# Mutating a minibinder against a Nocardia carrier domain-containing protein

The target is a carrier domain-containing protein from Nocardia, or possibly one domain of it.

Target sequence: MVQERIWGIVGQVCGAGYTEPAANFYELGGDSLLAGELMSALRKEFGVEVPMNLLFEAPDMGTFVNDAVLLVDSPRA

Starting binder: SKAWEIVRKNAKEAEKVLEEILKEIGLPNLSQDARDYLFAMILDILYLALQGVKNIEVNLPPELKEIGEKIRKHPKVKKFVEEVLNQ

Predicted structure:
């Protein structure tokens, strides 16, 4: 479903180690290039704007993905 | 962990700093994708500075490298990082 698709994109763009819900993006070795590529991939896959702040304001990858699922499943005008 | 928390608290200010710099250097109309990369770059710089890294290198798509270097070296980025470090 959407959650599995988002985790799939995280693993595909960033690597399997990034699919650890309790870890945060920087502690996994993430950087600006990877963050931009992830947001671009999510935007292209789902056709919605996923704000970059969603990633950087989340305490871990699990929170980020859950928030992204909510945004994708409930787009509002 | 503490560095990550500090980055999270300052993400909105980093976005403001980026927008001010873009206006100053004559690039107020960059795409959202370009803005996302450059915004994340400012946060990378902050995060590495919080970790004590002195010679910070940043990763950007090739088409953004020149713009990224101008922003990385901009006095407003240095000021932003120093202010956060001194909190």
């Amino acid at each position: 479903m959407v959650q599995e698709r988002i985790w799939g994109i995280v693993g595909q763009v960033c690597g399997a180690g990034y699919t650890e819900p309790a870890a945060n993006f920087y502690e996994l070795g993430g950087d600006s290039l990877l963050a931009g590529e992830l947001m671009s991939a999510l935007r292209k896959e789902f056709g919605v704007e996923v704000p970059m702040n969603l990633l950087f304001e989340a305490p871990d990858m699990g929170t980020f993905v859950n928030d992204a699922v909510l945004l994708v499943d409930s787009p509002r005008a | 962990s503490k560095a990550w928390e500090i980055v999270r608290k300052n993400a909105k200010e980093a976005e403001k700093v980026l927008e001010e710099i873009l206006k100053e250097i004559g690039l107020p109309n960059l795409s959202q994708d370009a803005r996302d990369y450059l915004f994340a770059m400012i946060l990378d710089i902050l995060y590495l500075a919080l970790q004590g890294v002195k010679n910070i290198e940043v990763n950007l798509p090739p088409e953004l490298k020149e713009i990224g270097e101008k922003i990385r070296k901009h006095p407003k980025v240095k000021k932003f990082v120093e202010e956060v470090l001194n909190q």

All structures here are model-generated, and the binding effects are predicted from them rather than measured.

## The binder's helices around target Phe56

The first design makes W4M in the binder's first helix. Trp4 lies against target Asn24, Tyr26 and Phe56, and hydrogen-bonds to the backbone of Ala58 and Pro59. The predicted verdict is a loss, so Trp4 stays. The mutant has no reliable bound structure, but methionine would give up both the broad ring and the hydrogen-bond donor.

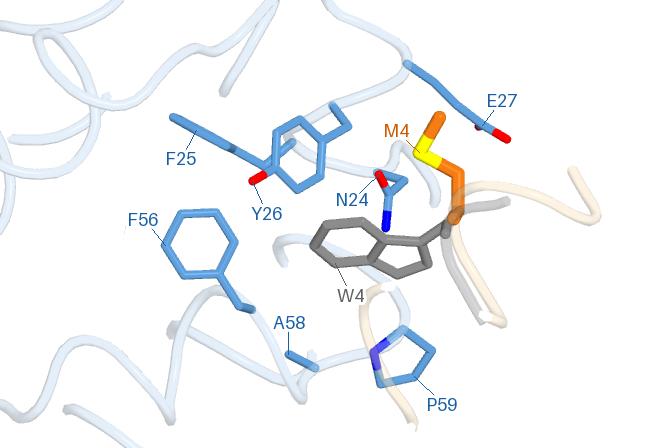
W4M, with the old side chain gray, the new one orange, and target residues including Tyr26, Phe56 and Pro59 blue. In every panel, a dashed line is a polar contact in that particular model; some don't hold up in repeat predictions, and the text doesn't count them.

F39L changes a second-helix phenylalanine that touches target Met52, Asn53 and Phe56. It raises predicted affinity, making this the best design so far. Leu39 keeps only Met52, while binder Ala11, Lys12 and Ala40 gain contacts with target Asn53, Glu57 and Met52, respectively. Binder Ser1 and Asp44 lose hydrogen bonds, but removing the ring may let the helices settle more comfortably.

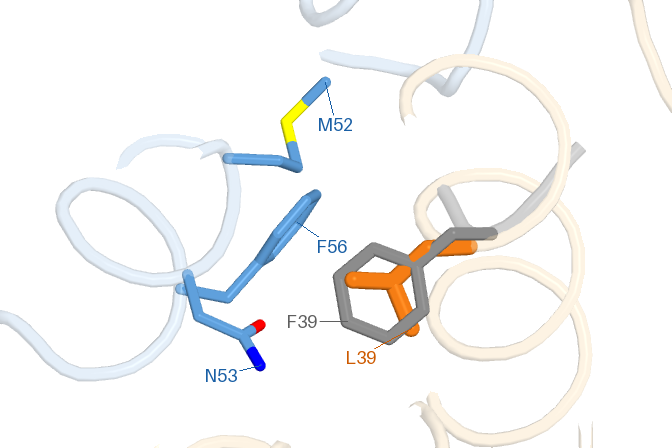
F39L beside target Met52, Asn53 and Phe56.

On that background, D36F replaces an aspartate that forms a salt bridge with target Arg43 and rests against Met52. It seems to hurt modelled binding and is dropped. Phe36 touches target Met39 and Met52, but that hydrophobic contact probably doesn't repay the lost charge pair.

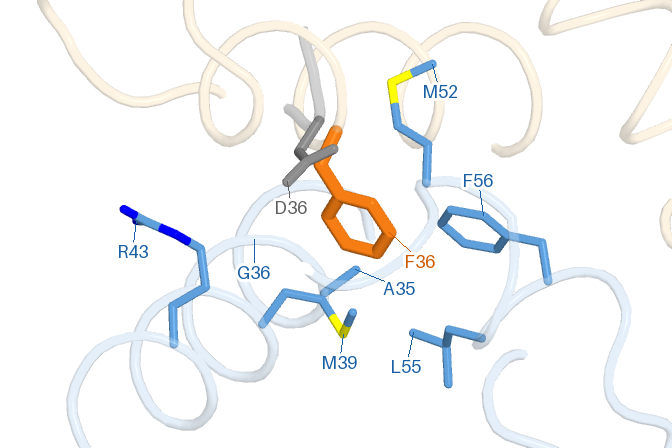
D36F near target Met39, Arg43 and Met52.

L39V shortens the leucine that meets target Met52. With it in place, the binder is predicted to bind far worse, so Leu39 stays. No trustworthy pose emerges. Valine may be too short to reach the methionine, and its branching near the backbone suits a helix less well.

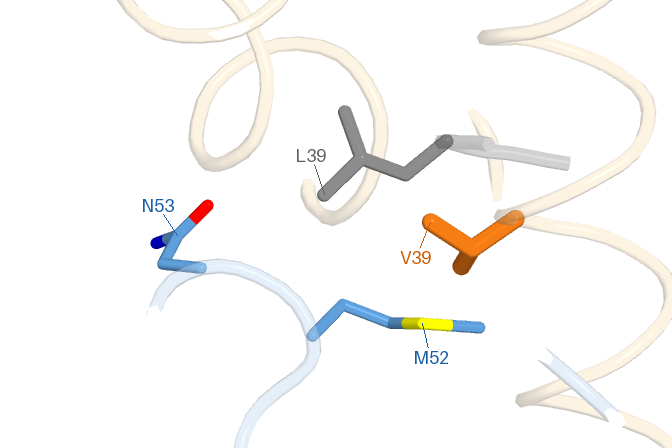
L39V beside target Met52 and Asn53.

W4Y returns to the tryptophan, which now touches target Asn24, Tyr26, Phe56 and Pro59. The prediction is that this binder may well bind more avidly, and it becomes the best design so far. Tyr4 lies against Asn24, Tyr26 and Pro59 and hydrogen-bonds to the target backbone at Leu55, Phe56 and Ala58. Unlike methionine, it keeps a ring and a donor, and its hydroxyl may be better placed than tryptophan's NH.

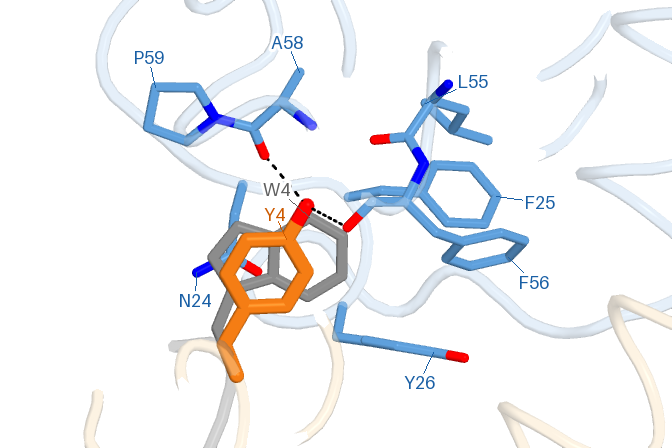
W4Y among target Asn24, Tyr26, Leu55, Phe56, Ala58 and Pro59.

## Around target Tyr26 and Ser32

The next design combines Y4W, M41F, Y47I and N59L. Tyr4 holds the site just described, Met41 grazes target Ser32, and Tyr47 leans on target Tyr26. Asn59, in a binder loop, hydrogen-bonds to target Asp31 and Ser32 and touches Leu33. The computed verdict is a large loss, and none of the four is kept.

Trp4 still packs in its site, Phe41 still only grazes Ser32, and Ile47 still meets Tyr26. Leu59 touches Asp31 but no longer hydrogen-bonds to it. Undoing W4Y probably contributes, though the mutations can't be separated.

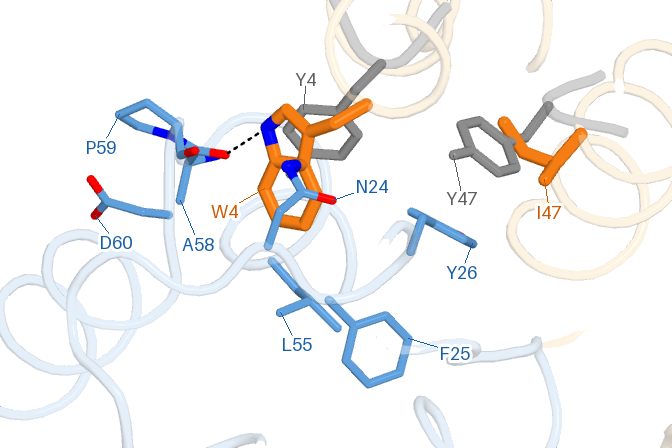
Y4W and Y47I near target Asn24, Phe25, Tyr26 and Pro59.

N59S changes only that loop asparagine, the partner of target Asp31. It leaves predicted affinity about unchanged, and Asn59 stays. Ser59 loses the Asp31 bond, but its backbone bonds to target Ser32 and Leu33, and it still touches Leu33. The loop's main chain may matter more here than the amide.

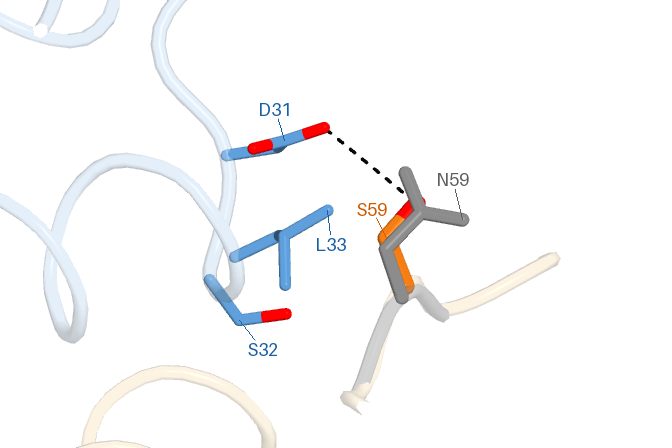
N59S beside target Asp31, Ser32 and Leu33.

Y47W enlarges the second-helix ring that rests on target Tyr26. In the prediction it appears to hurt binding, so it isn't carried forward. Trp47 still meets Tyr26, but the backbone of binder Leu43 loses its hydrogen bond to that residue. The bulkier ring may nudge the target tyrosine out of position.

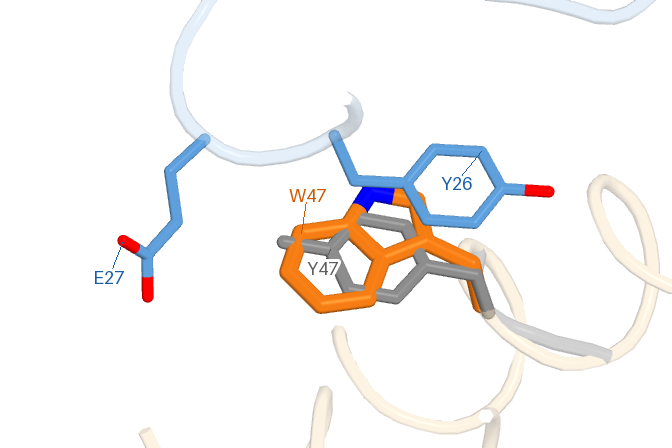
Y47W near target Tyr26 and Glu27.

V7I, A11H, Y37A and D44Q come together. In the first helix, Val7 touches target Tyr26 and the Ala11 backbone bonds to target Asn53. In the second, Tyr37 covers target Leu33, Gly36 and Glu37, while Asp44 contacts target Tyr26, Asp31 and Ser32. With these in place, the binder is expected to bind far worse, and the set is discarded.

There is no dependable pose to inspect. Removing a ring while enlarging three other interface residues could create both a gap and crowding, but no single mutation can be blamed.

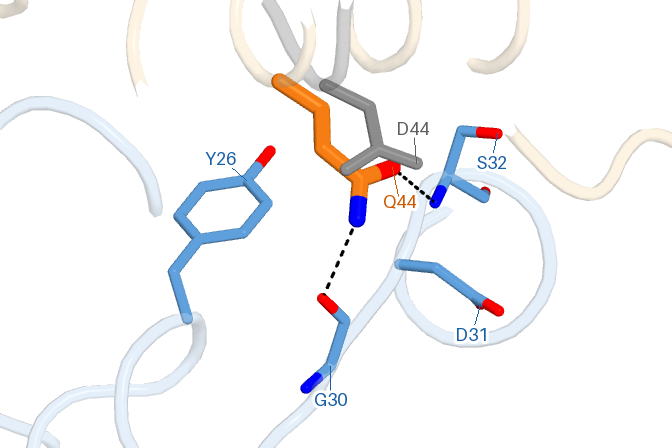
D44Q near target Tyr26, Gly30, Asp31 and Ser32.

Y47H puts a smaller ring in place of the tyrosine touching target Tyr26. As modelled, the binder may well bind just as before, and Tyr47 stays. His47 keeps the contact, which suggests that a modest ring is enough here.

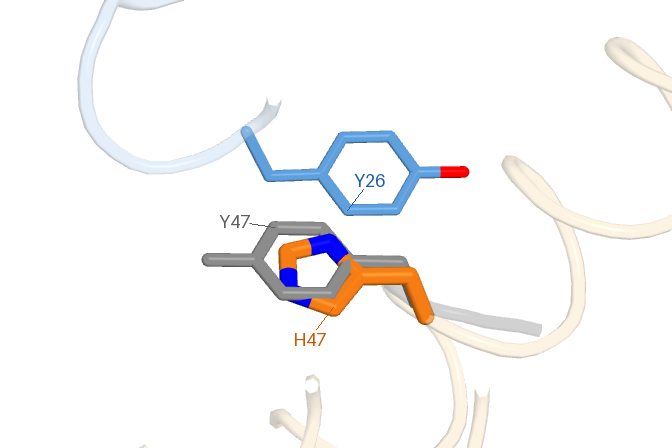
Y47H beside target Tyr26.

## Along the binder's first helix

R8E reverses the charge of an arginine that lies along target Glu57, Ala58 and Pro59 and hydrogen-bonds to the Glu57 backbone. The verdict is a large predicted loss, so Arg8 stays. Glu8 touches only Glu57, and binder Tyr4 loses its bonds to target Leu55 and Ala58 and its contact with Pro59. Glutamate can't donate arginine's hydrogen bond and probably repels Glu57, which may unsettle the neighboring site too.

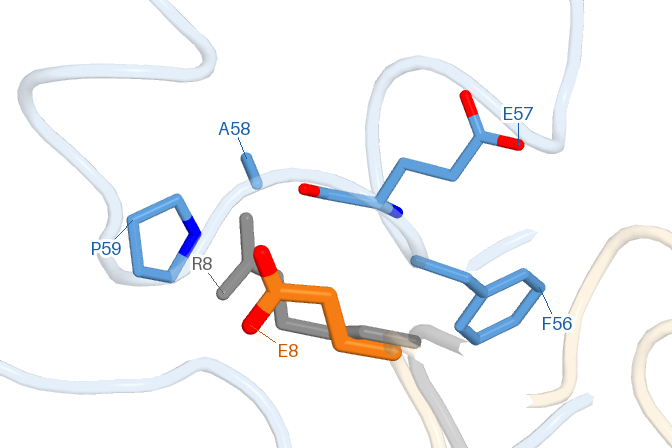
R8E near target Phe56, Glu57, Ala58 and Pro59.

I6K changes an isoleucine with no consistent target contact. It raises computed affinity and gives a new best design so far. Lys6 has no consistent partner either, so contacts don't explain the gain. Lysine may simply suit an outward-facing helix position better.

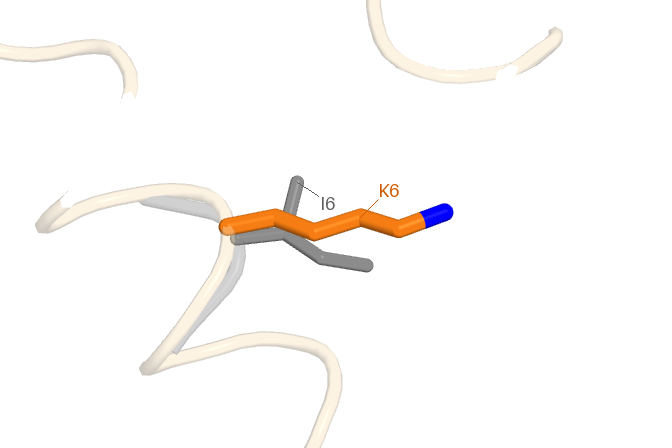
I6K, with no target residue close enough to be drawn.

## Along the binder's second helix

L43F enlarges a leucine that touches target Phe56 and bonds through its backbone to target Tyr26. It looks binding-neutral in the prediction, so the best design so far is unchanged. Phe43 keeps both contacts and adds target Asn53. Neighboring contacts shift both ways and may cancel: binder Asp44 gains a hydrogen bond to Tyr26, for example, while binder Ala40 loses touch with Phe56.

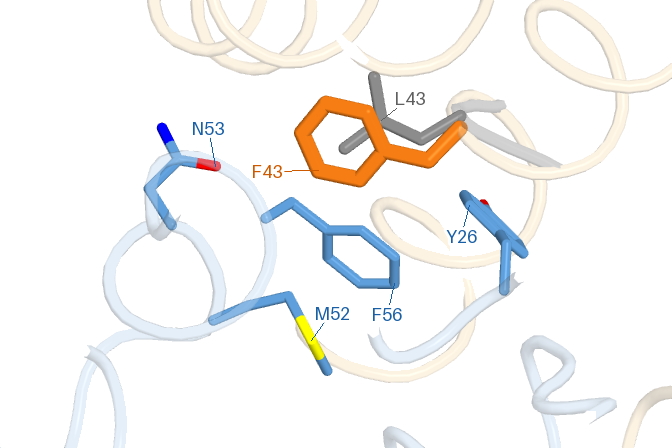
L43F among target Tyr26, Met52, Asn53 and Phe56.

Another design combines Y4I, D33T, A40H and Y47M. Tyr4 contacts target Asn24, Tyr26, Ala58 and Pro59, and Asp33 pairs with target Arg43. Ala40 sits against target Ser32, Met52 and Phe56, and Tyr47 against target Tyr26. With all four in place, predicted binding is far worse, and none is kept.

The complex can't be modelled with confidence. Histidine may not fit where alanine did, and losing the Tyr4 hydroxyl or the Asp33 charge could also matter, but this design isolates none of them.

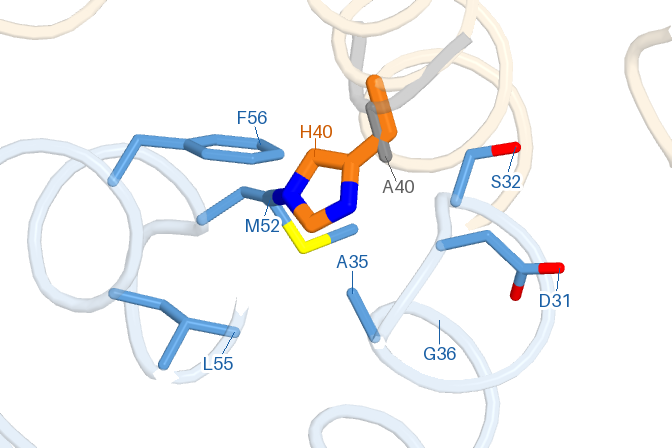
A40H near target Ser32, Ala35, Met52 and Phe56.

Y37F, M41Q, L43F and E57K are also made together. Tyr37 covers target Leu33, Gly36 and Glu37, Met41 brushes target Ser32, and Leu43 meets target Tyr26 and Phe56. The binder's own Glu57, in a loop, has no regular target partner. This combination is predicted to bind more avidly and becomes the best design so far.

Phe37 covers the same patch without a hydroxyl, Phe43 again adds target Asn53, Gln41 remains peripheral, and Lys57 finds no lasting contact. Binder Val7 shifts from target Tyr26 to Phe56. Since L43F alone is neutral, the gain presumably involves the other mutations or their combination, but the contacts don't show how.

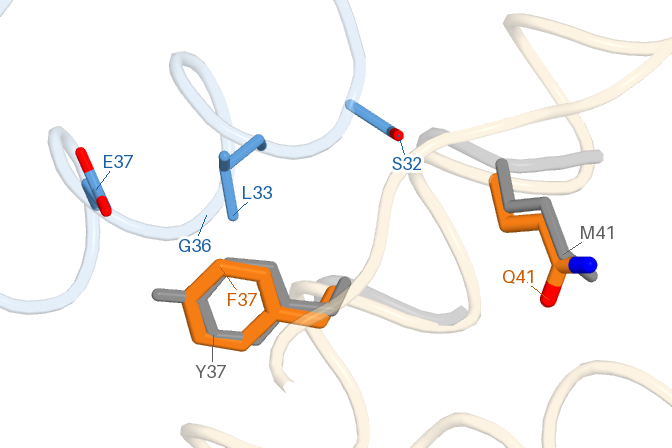
Y37F and M41Q near target Ser32, Leu33, Gly36 and Glu37.

## Polar contacts at target Arg43, Asn53 and Glu57

On that new background, D33G removes a side chain that hydrogen-bonds to target Ser40 and forms a salt bridge with Arg43. The modelled verdict is a loss, and Asp33 stays. Gly33 hardly reaches Arg43, and binder Gln32 loses its contact with that arginine. The missing polar interactions are the likely cause, and glycine may also loosen the helix.

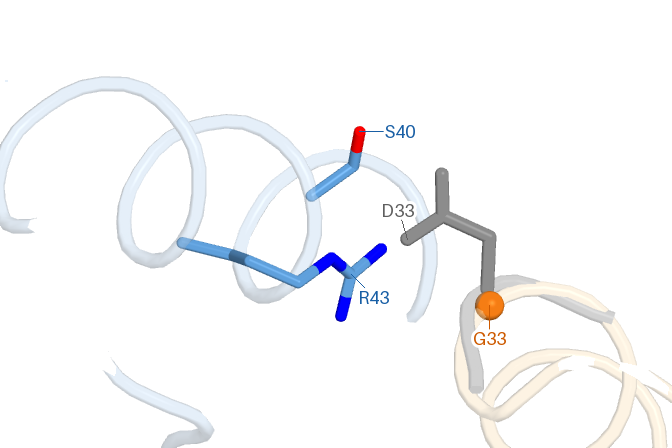
D33G beside target Ser40 and Arg43.

E15Q neutralizes a first-helix glutamate that hydrogen-bonds to target Asn53. It keeps expected affinity about the same and isn't adopted. Gln15 bonds to the same residue, so this neutral partner apparently doesn't need a charge opposite it.

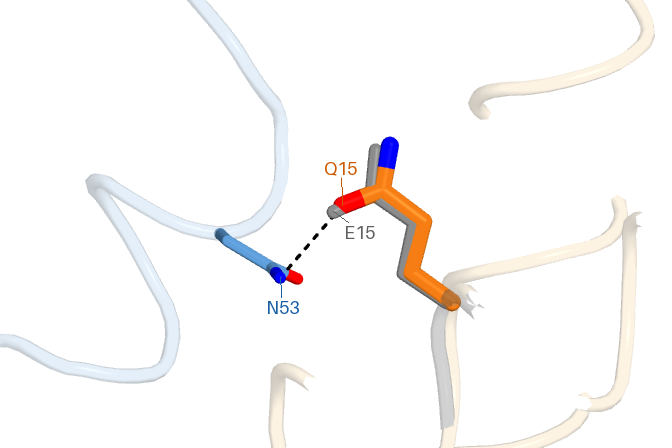
E15Q beside target Asn53.

R8W replaces the arginine that bonds to the target Glu57 backbone and runs past Ala58 and Pro59. It seems to hurt predicted binding badly, so Arg8 stays. No reliable pose is available. Together with R8E, the result suggests that the site prefers a long, flexible, positive side chain.

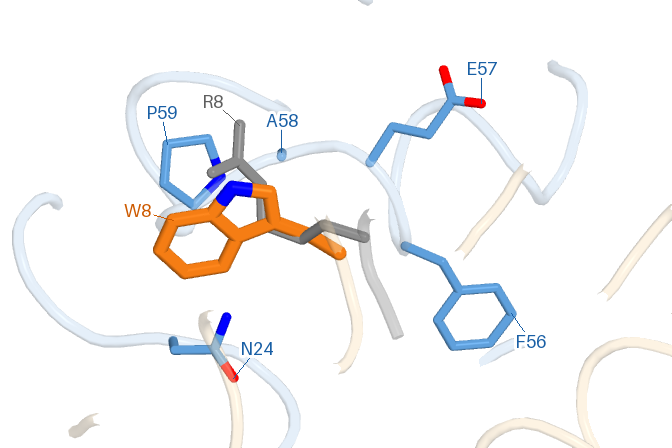
R8W near target Asn24, Phe56, Glu57, Ala58 and Pro59.

## The whole interface

The best design overall carries W4Y, I6K, Y37F, F39L, M41Q, L43F and E57K. It is predicted to bind far better than the starting binder, with a confidently modelled interface.

Final binder: SKAYEKVRKNAKEAEKVLEEILKEIGLPNLSQDARDFLLAQIFDILYLALQGVKNIKVNLPPELKEIGEKIRKHPKVKKFVEEVLNQ

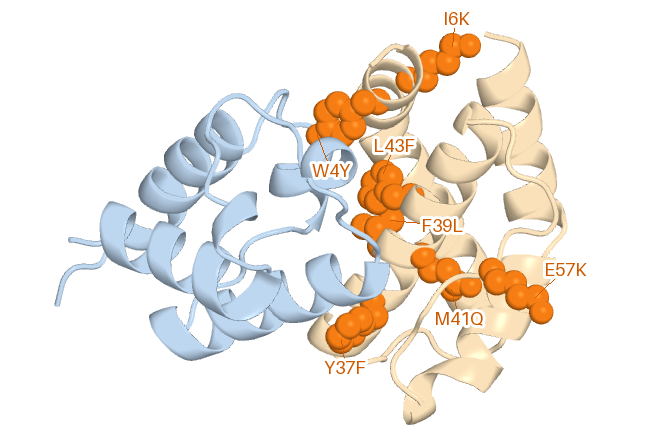
The final complex, with the target pale blue, the binder pale orange, and side chains that differ from the start as orange spheres.

On the binder's first helix, the predictions favor side chains that pack while donating hydrogen bonds to the target backbone between Leu55 and Pro59. Position 4 does best with tyrosine, ahead of tryptophan and then methionine. Position 8 strongly favors arginine over glutamate or tryptophan. Position 15 accepts glutamate or glutamine, and away from the interface, position 6 prefers lysine to isoleucine.

On the second helix, they favor aspartates at 33 and 36 facing target Arg43, and leucine at 39 against target Met52, where phenylalanine does worse and valine far worse. Position 43 takes leucine or phenylalanine against target Phe56, and position 47 takes tyrosine or histidine against target Tyr26. The best design also keeps a ring at 37 over target Gly36, with Ala40 and Asp44 by target Ser32, though none of these positions is tested alone.

The predictions argue against giving up the salt bridges to target Arg43, putting an acid at binder position 8, and adding bulk for its own sake, as with phenylalanine at 36 or tryptophan at 47.